The target, a nitroreductase from Eubacteriales: MNITEAIKNRRTIRKFEQKPVSKDDLIKLIDLTRYAAYGANLQPLKFAVMDNPDEIYPLTRWAAYMTEWEPAPNERPLHYIAILGDTSIKKNFETDAGAAITTMMLAAEEMGLATCWLGAIDRDKIKEMLKTDYQVLYLLAVGYPAQKSKIIDIEDGSIKYFEDENGVINVPKRSLDEIIVNI

The starting design, a 73-residue minibinder: STMKEAIKKYGGLDLEELREKFGEEIVEKALSVYEEYSSKGEMSSEEKIKKLAEKMGIDVDLLFVLYVLLMNP

A model of the two together, with the target as the first chain:
Amino acid sequence: MNITEAIKNRRTIRKFEQKPVSKDDLIKLIDLTRYAAYGANLQPLKFAVMDNPDEIYPLTRWAAYMTEWEPAPNERPLHYIAILGDTSIKKNFETDAGAAITTMMLAAEEMGLATCWLGAIDRDKIKEMLKTDYQVLYLLAVGYPAQKSKIIDIEDGSIKYFEDENGVINVPKRSLDEIIVNI
Amino acid sequence: STMKEAIKKYGGLDLEELREKFGEEIVEKALSVYEEYSSKGEMSSEEKIKKLAEKMGIDVDLLFVLYVLLMNP
């Protein structure tokens, strides 16, 4: 798979097979974040591989546009990577987290893995579970995909993603003409 | 209300639908609070989000729904 294919194929996946991902593969995702572009090369992030998925799942909220949607117990992630910020280095992590998490998501695609970037999470309880002084920023759910997702053109102006009758997530995307402002 | 109850009432709505339901001025105030505090420790848990909403005079259900809508990438 070349990089263009990985970029085009990567979708947020919210249903996962119950096949464990190797710890070596999870560590490989984290190792690849060393190559991400960080502001002033400050490299302010830390990472944790979390081993208790059943304790983590209740701390997460999934899918803004699909009311009462949640994966069945046999579709939930077996693995989460916590993304943490070292506040002794800097105070705002949004650019750095975006770079690192996108790097992991693209690398996961090449490895046949799927991911979901989770921001609506109980950061206080996750911090307590990790026994860390670092700021909890996000979770990345990681697993083998048990769901398909595709992009579609925006119709009627709606950007709301949805699950269709075949269980496929449809994600409306703005056109190239809309996002280029000077051509 | 709890975050789960707020999602049951108002989940699935986009920003335009929320503006129609709550009023444009009310939603713009809540968005301003989210923008100012979302990267700070005041929105790091459900309890803290609720306290922030009460402190700023914002509908608790609205701030919960905005948090879920906007914090998940």

The site is built largely from target loops. The binder's last helix and tail lie along the target's Trp117 to Arg123 stretch, beside Arg61 and Tyr65. Elsewhere, binder Ser44, Ser45 and Lys48 gather around target Asp124, while binder Asp14 and Glu17 face target Lys160. All structures and changes in binding described here are computed, not measured.

Does L13T+S39E+N72R make a better or a worse binder? Binder Leu13 and Ser39 only graze the target, while Asn72 hydrogen-bonds to the target backbone at Arg61, Gly119 and Ala120. The prediction is a worse binder. Arg72 bonds instead to target Trp62 and Tyr161 but sits near target Arg14, and Glu39 approaches target Glu94. Either pairing of like charges may be costly, though the mutations cannot be judged separately.

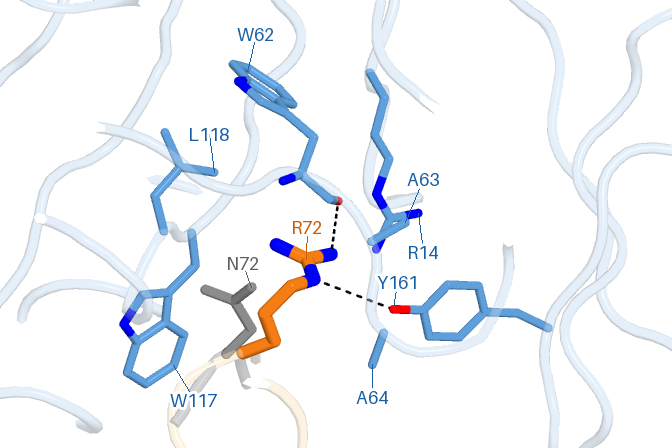
N72R, with the old side chain in gray, the new one in orange, and target residues including Arg14, Trp62 and Tyr161 in blue. The close-ups each come from a single predicted structure, whose polar contacts are dashed; the discussion ignores those that don't recur across predictions.

Does M43F improve affinity? Met43 sits in a binder loop and has no lasting contact with the target. No, predicted affinity drops. Phe43 merely brushes target Arg123, and binder Ser45 stops resting against target Asp124, so the ring may disturb the loop while adding little.

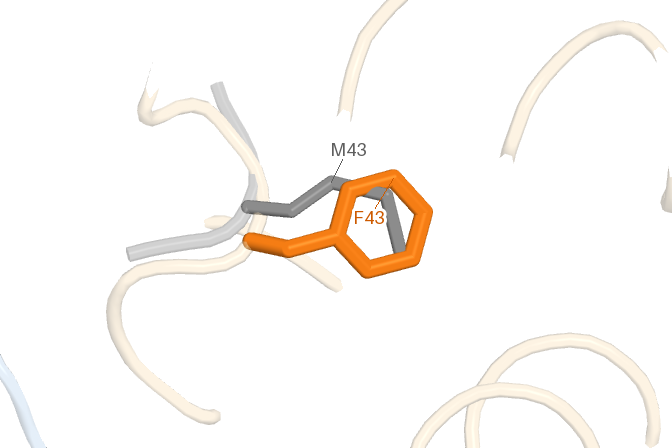
M43F, with no target residue near enough to be drawn.

Would S45K hurt how the binder sticks? In that same loop, Ser45 lies against target Asp124 and hydrogen-bonds to it. Yes, it is predicted to hurt badly. The variant cannot be placed reliably on the target, so its contacts are unknown. Lysine beside an aspartate sounds attractive, but a long side chain may not fit where a small hydroxyl does.

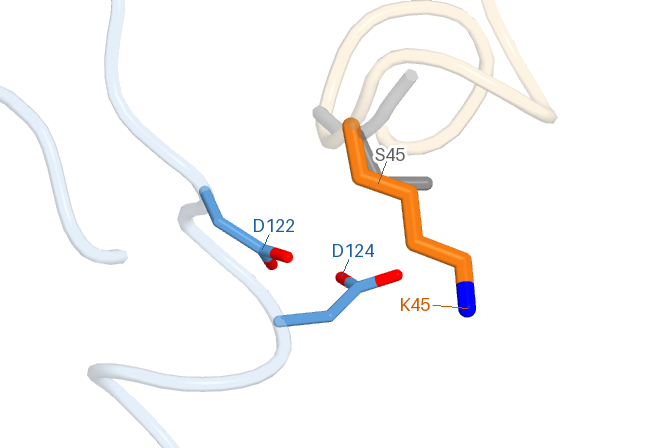
S45K beside target Asp122 and Asp124.

Could Y67P+L69E+P73S weaken the interaction? In the binder's last helix, Tyr67 hydrogen-bonds to target Gly119, Ile121 and Arg123, and Leu69 leans on target Tyr65. The terminal Pro73 meets target Trp117. Yes, a large weakening is predicted, and no dependable bound arrangement emerges. Proline inside a helix is a plausible cause, since it interrupts backbone hydrogen bonding, but all three mutations replace contacting side chains.

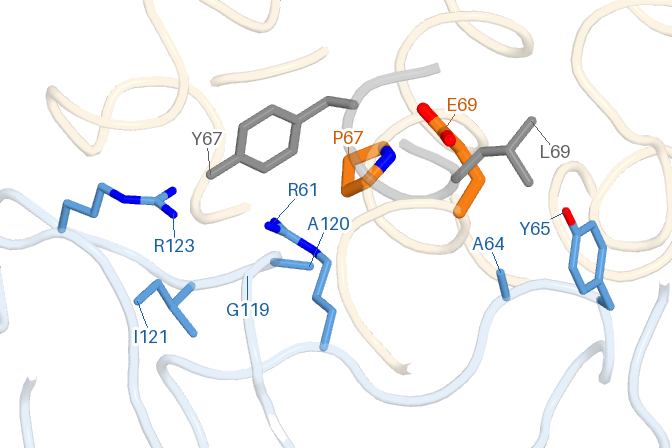
Y67P and L69E near target Tyr65, Gly119, Ala120, Ile121 and Arg123.

Suppose someone claims that D14E beats the running best, still the starting design: would you agree? Asp14 lies in a binder loop against target Lys160. The prediction disagrees, putting them about equal. Glu14 keeps that contact and adds hydrogen bonds to target Ser158 and the Ile159 backbone. Their benefit may be offset by the cost of ordering a longer side chain, and the mutation is not kept.

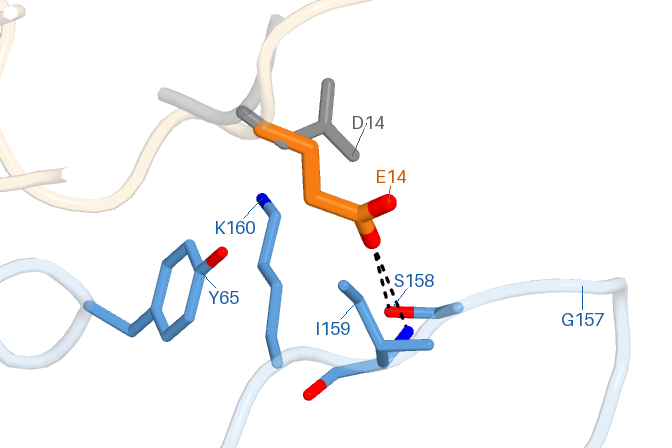
D14E beside target Ser158, Ile159 and Lys160.

What is D14E+Y67M+N72L likely to do to binding? Binder Asp14 touches target Lys160, while Tyr67 and Asn72 both bond to the target backbone around Gly119. It is predicted to diminish binding. Met67 still touches target Ala120, and Leu72 nestles against target Arg61 through Ala64, but neither side chain can supply the old hydrogen bonds. Since D14E alone changes little, those losses are the likelier cause.

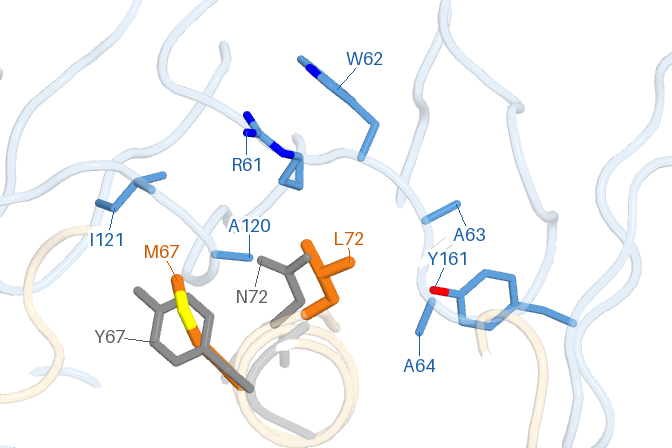
N72L and Y67M among target Arg61, Trp62, Ala63, Ala64 and Ala120.

Is the binder better or worse with I7V+L13Q+N72H? Ile7, in its first helix, rests on target Arg61, Leu13 skims target Tyr65 and Lys160, and Asn72 holds the target backbone. It is computed to be worse. Val7 loses Arg61, Gln13 stays peripheral, and His72 lies against target Trp117 and Tyr138 without the former hydrogen bonds. The loss could come from position 7, position 72 or both.

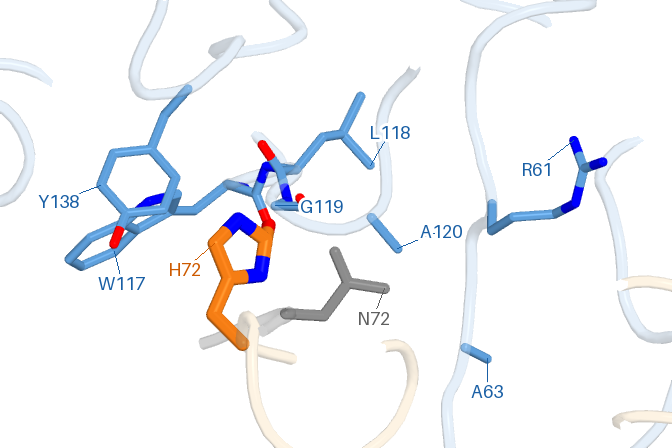
N72H near target Trp117, Gly119, Ala120 and Tyr138.

Does N72G raise affinity? It removes the side chain of binder Asn72, which contacts target Arg61, Gly119 and Ala120. Yes, predicted affinity improves greatly, and this variant becomes the running best. Gly72 bonds through its own backbone to the backbone of target Gly119 and Ala120. Binder Met71 gains contact with Ala120, and Pro73 shifts from target Trp117 to Trp62. Glycine's small size and flexibility probably let the tail settle more comfortably.

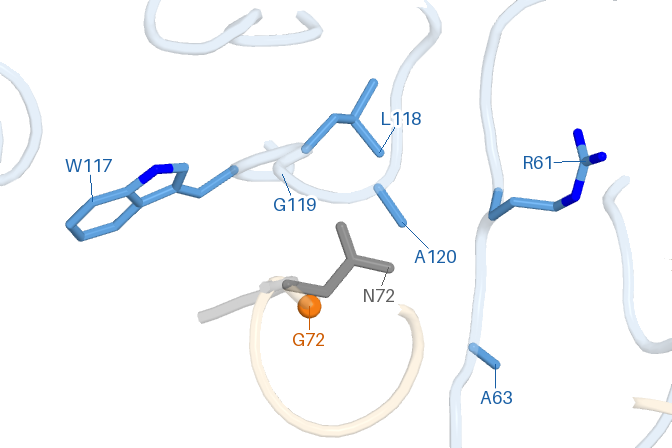
N72G beside target Arg61, Trp117, Gly119 and Ala120.

Would G72D hurt the binder's hold? Gly72 now pairs with the backbone of target Gly119 and Ala120. Yes, it is predicted to hurt, so glycine stays. Asp72 forms a salt bridge with target Arg14 and a hydrogen bond to target Tyr161, but the backbone pairing goes, and binder Pro73 leaves target Trp62, Cys116 and Leu118 for Trp117. In this tail, the new bonds apparently fail to repay those losses.

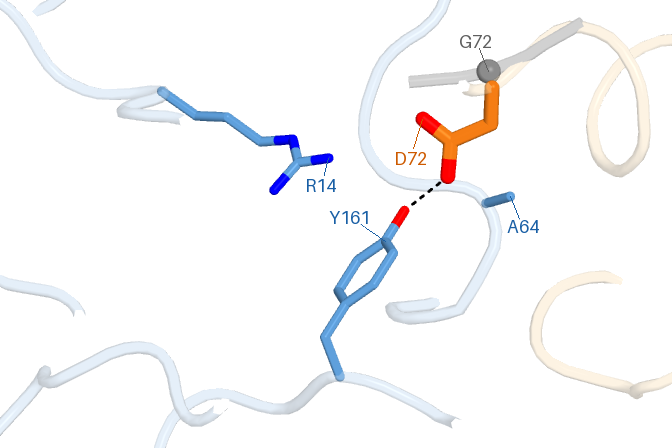
G72D with target Arg14, Ala64 and Tyr161.

Could P73Y weaken the interaction? Binder Pro73 sits among target Arg14, Trp62, Cys116 and Leu118, its backbone bonded to Tyr161. That is unlikely, as modelled binding stays similar, and the running best is unchanged. Tyr73 meets the rings of target Trp117 and Tyr138, while binder Gly72 loses its backbone bonds. The gain and the loss seem to cancel.

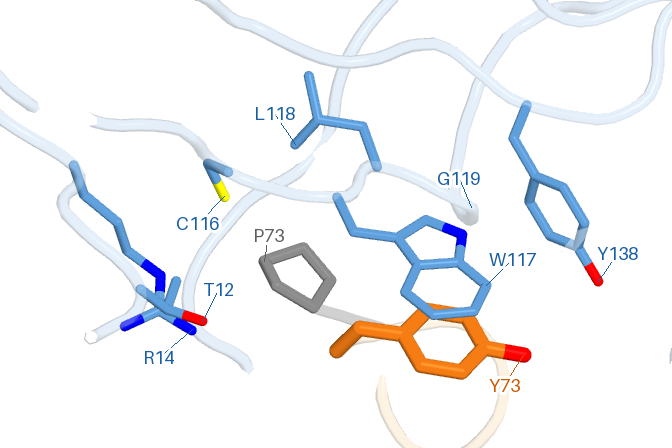
P73Y near target Arg14, Trp117 and Tyr138.

Would you agree that D14Y binds better than the running best? It replaces the binder aspartate lying against target Lys160. The prediction says it binds far worse. Tyr14 turns to target Tyr65 and Ile159, and hydrogen bonds to target Gly119, Ile121 and Gln135 vanish elsewhere. As glutamate is tolerated here in the starting design, this position seems to suit an acid near the lysine better than a bulky ring.

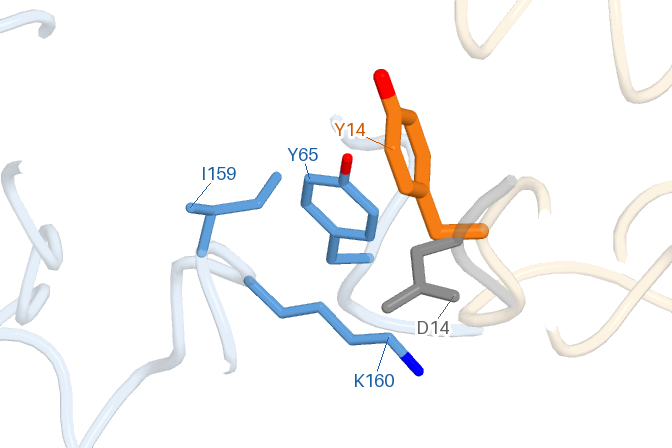
D14Y beside target Tyr65, Ile159 and Lys160.

What should L69K+G72D+P73F do to binding? Binder Leu69 contacts target Ala64 and Tyr65, Gly72 pairs with the target backbone, and Pro73 nestles by target Trp62. It is expected to enhance binding, and the variant becomes the running best. Lys69 makes only glancing contact. Asp72 engages target Arg14 and Tyr161, while Phe73 lies against target Trp117 and Tyr138 and bonds through its backbone to Thr12.

G72D alone is unfavorable, so context matters. Both Asp72 and an aromatic residue at 73 give up the glycine's backbone pairing when tried singly, and together they may pay that price once for two gains. A contribution from Lys69 cannot be excluded.

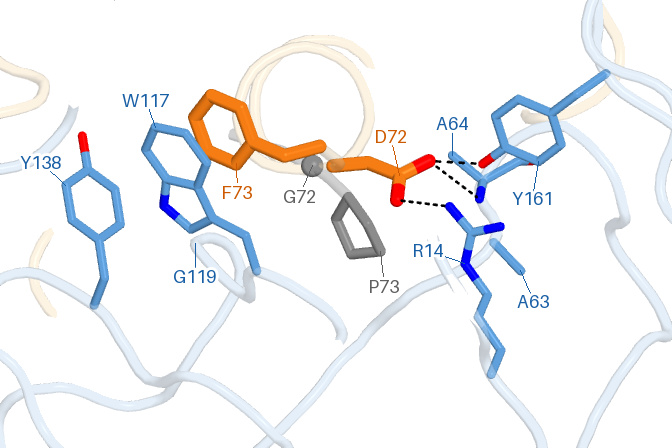
P73F and G72D among target Arg14, Trp117, Tyr138 and Tyr161.

Does D72L turn this into a better or a worse binder? Its Asp72 has the salt bridge to target Arg14 and hydrogen bonds to Tyr161 and the Ala64 backbone. A worse one, by prediction. Leu72 touches target Arg61, Trp62, Ala63 and Ala120, but this nonpolar contact apparently cannot replace the polar bonds.

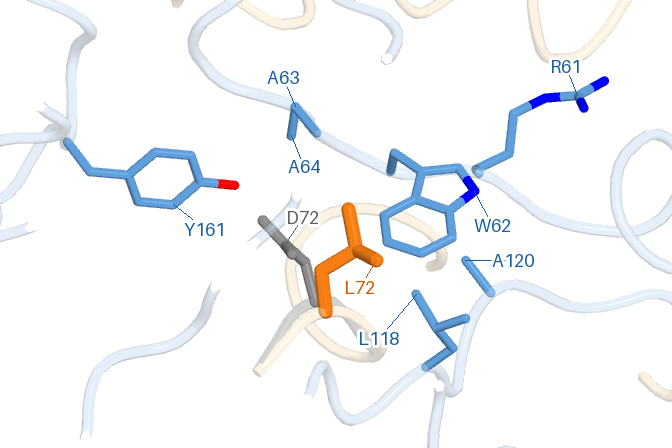
D72L near target Arg61, Trp62, Ala63, Ala120 and Tyr161.

Does affinity improve with S44L? Binder Ser44 pairs its backbone with that of target Arg123 and Asp124, and also hydrogen-bonds to the Asp124 side chain. No, computed affinity drops sharply. Leu44 only grazes Arg123, and the salt bridge from binder Lys48 to Asp124 is lost too. The small polar serine probably holds this whole loop in register.

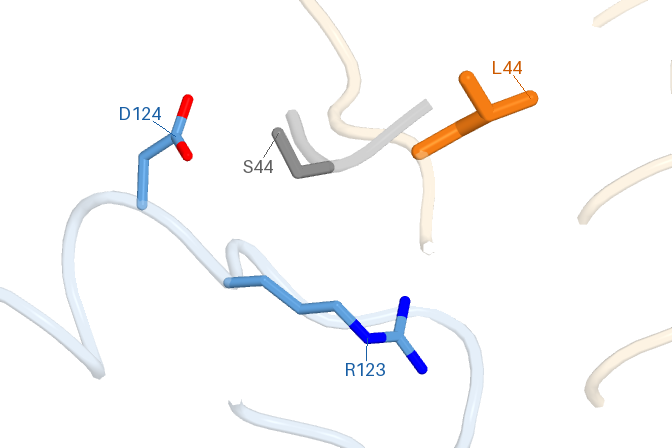
S44L beside target Arg123 and Asp124.

Would D72W hurt how the binder sticks? It removes the carboxylate that engages target Arg14 and Tyr161. No, the prediction shows no real effect, and Asp72 is retained. Trp72 spreads across target Arg14, Trp62, Cys116 and Leu118 and still hydrogen-bonds to Tyr161. Broad contact plus that bond, which leucine cannot offer, may make up for the salt bridge.

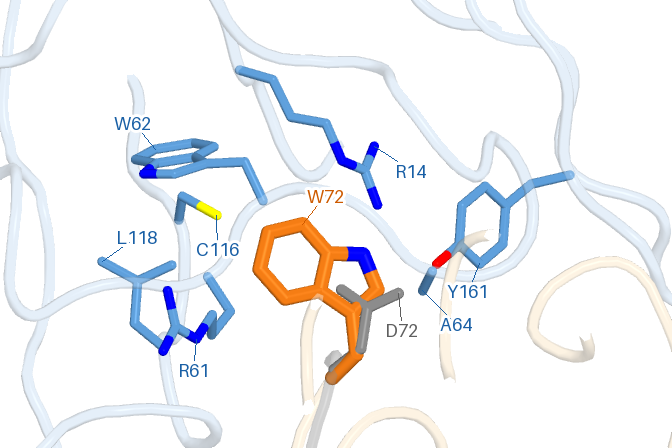
D72W among target Arg14, Trp62, Cys116, Leu118 and Tyr161.

Could E17H+S39V+F73M weaken the interaction? Glu17, in the binder's second helix, forms a salt bridge with target Lys160, Ser39 bonds through its backbone to target Gln135, and Phe73 meets target Trp117 and Tyr138. Yes, it is predicted to weaken it greatly. His17 has no stable partner and Val39 loses Gln135, although Met73 still reaches both rings. The missing salt bridge is a reasonable suspect, but it is not tested alone.

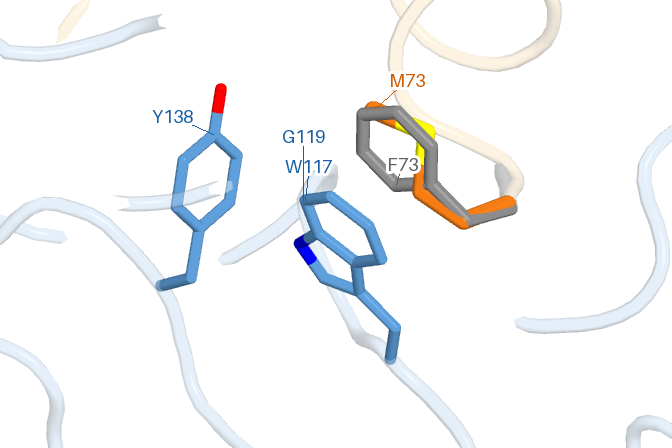
F73M with target Trp117, Gly119 and Tyr138.

Take the claim that F73P improves on the running best: agree or disagree? Binder Phe73 contacts target Thr12, Trp117 and Tyr138. Disagree, because predicted binding is far worse. Pro73 keeps only Trp117, and binder Met71 loses its backbone bond to target Gly119. This single mutation supports the idea that a tail carrying Asp72 depends on the ring next door.

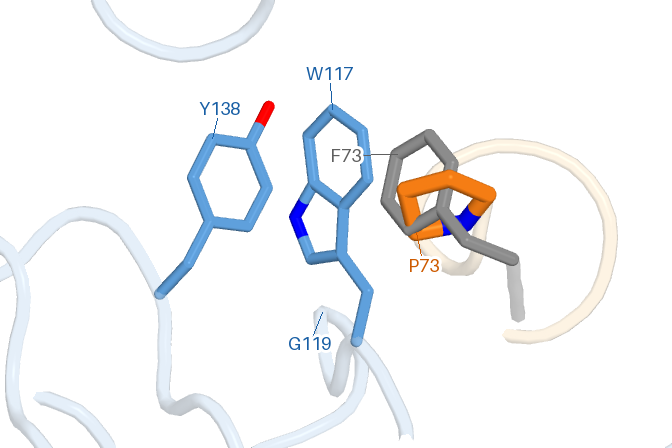
F73P beside target Trp117, Gly119 and Tyr138.

What is K4L likely to do to binding? Lys4, in the binder's first helix, lightly brushes target Arg61 and Glu70. Likely nothing, according to the prediction, so the mutation is left out. Leu4 settles against Arg61, while binder Lys8 loses contact with target Glu68, which looks like an even trade at the edge of the site.

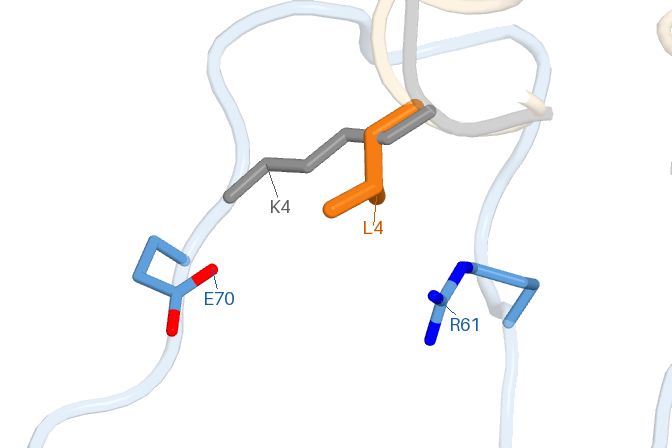
K4L near target Arg61 and Glu70.

The best design overall carries L69K+N72D+P73F relative to the start and is predicted to bind far better than it does. Its sequence is: STMKEAIKKYGGLDLEELREKFGEEIVEKALSVYEEYSSKGEMSSEEKIKKLAEKMGIDVDLLFVLYVKLMDF

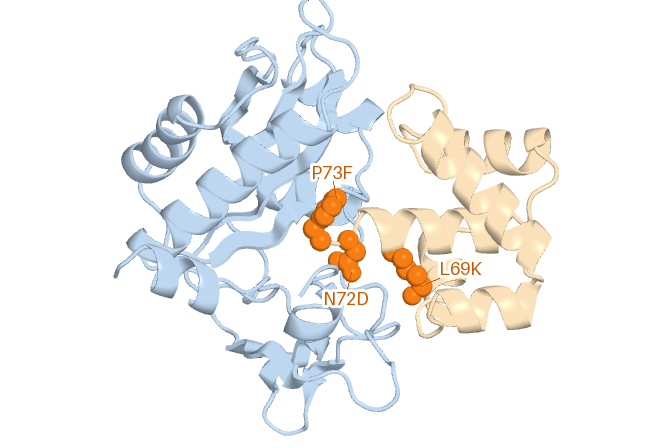
The whole final complex, with the target in pale blue, the binder in pale orange and the side chains that differ from the start as orange spheres.

Against this target, the predictions favor a binder tail whose last two positions are chosen together. Phenylalanine at 73 covers target Trp117 and Tyr138, while aspartate at 72 engages target Arg14 and Tyr161. Tryptophan at 72 serves about equally in that setting, and leucine less well. With proline at 73, glycine is the favored residue at 72, probably because it allows direct pairing with the target backbone.

Away from the tail, the predictions favor small polar serines at binder positions 44 and 45, with Lys48 close to target Asp124, and acids at 14 and 17 facing target Lys160. Binder Tyr67, Val68 and Met71 hold the last helix against the target around Ala120, although the case for these residues and for Glu17 rests on contacts or combined mutations. The changes to avoid are bulkier side chains in the binder's 43 to 45 loop, tyrosine at 14, proline at 73 beside Asp72 and, less certainly, proline within the last helix or a positive charge near target Arg14.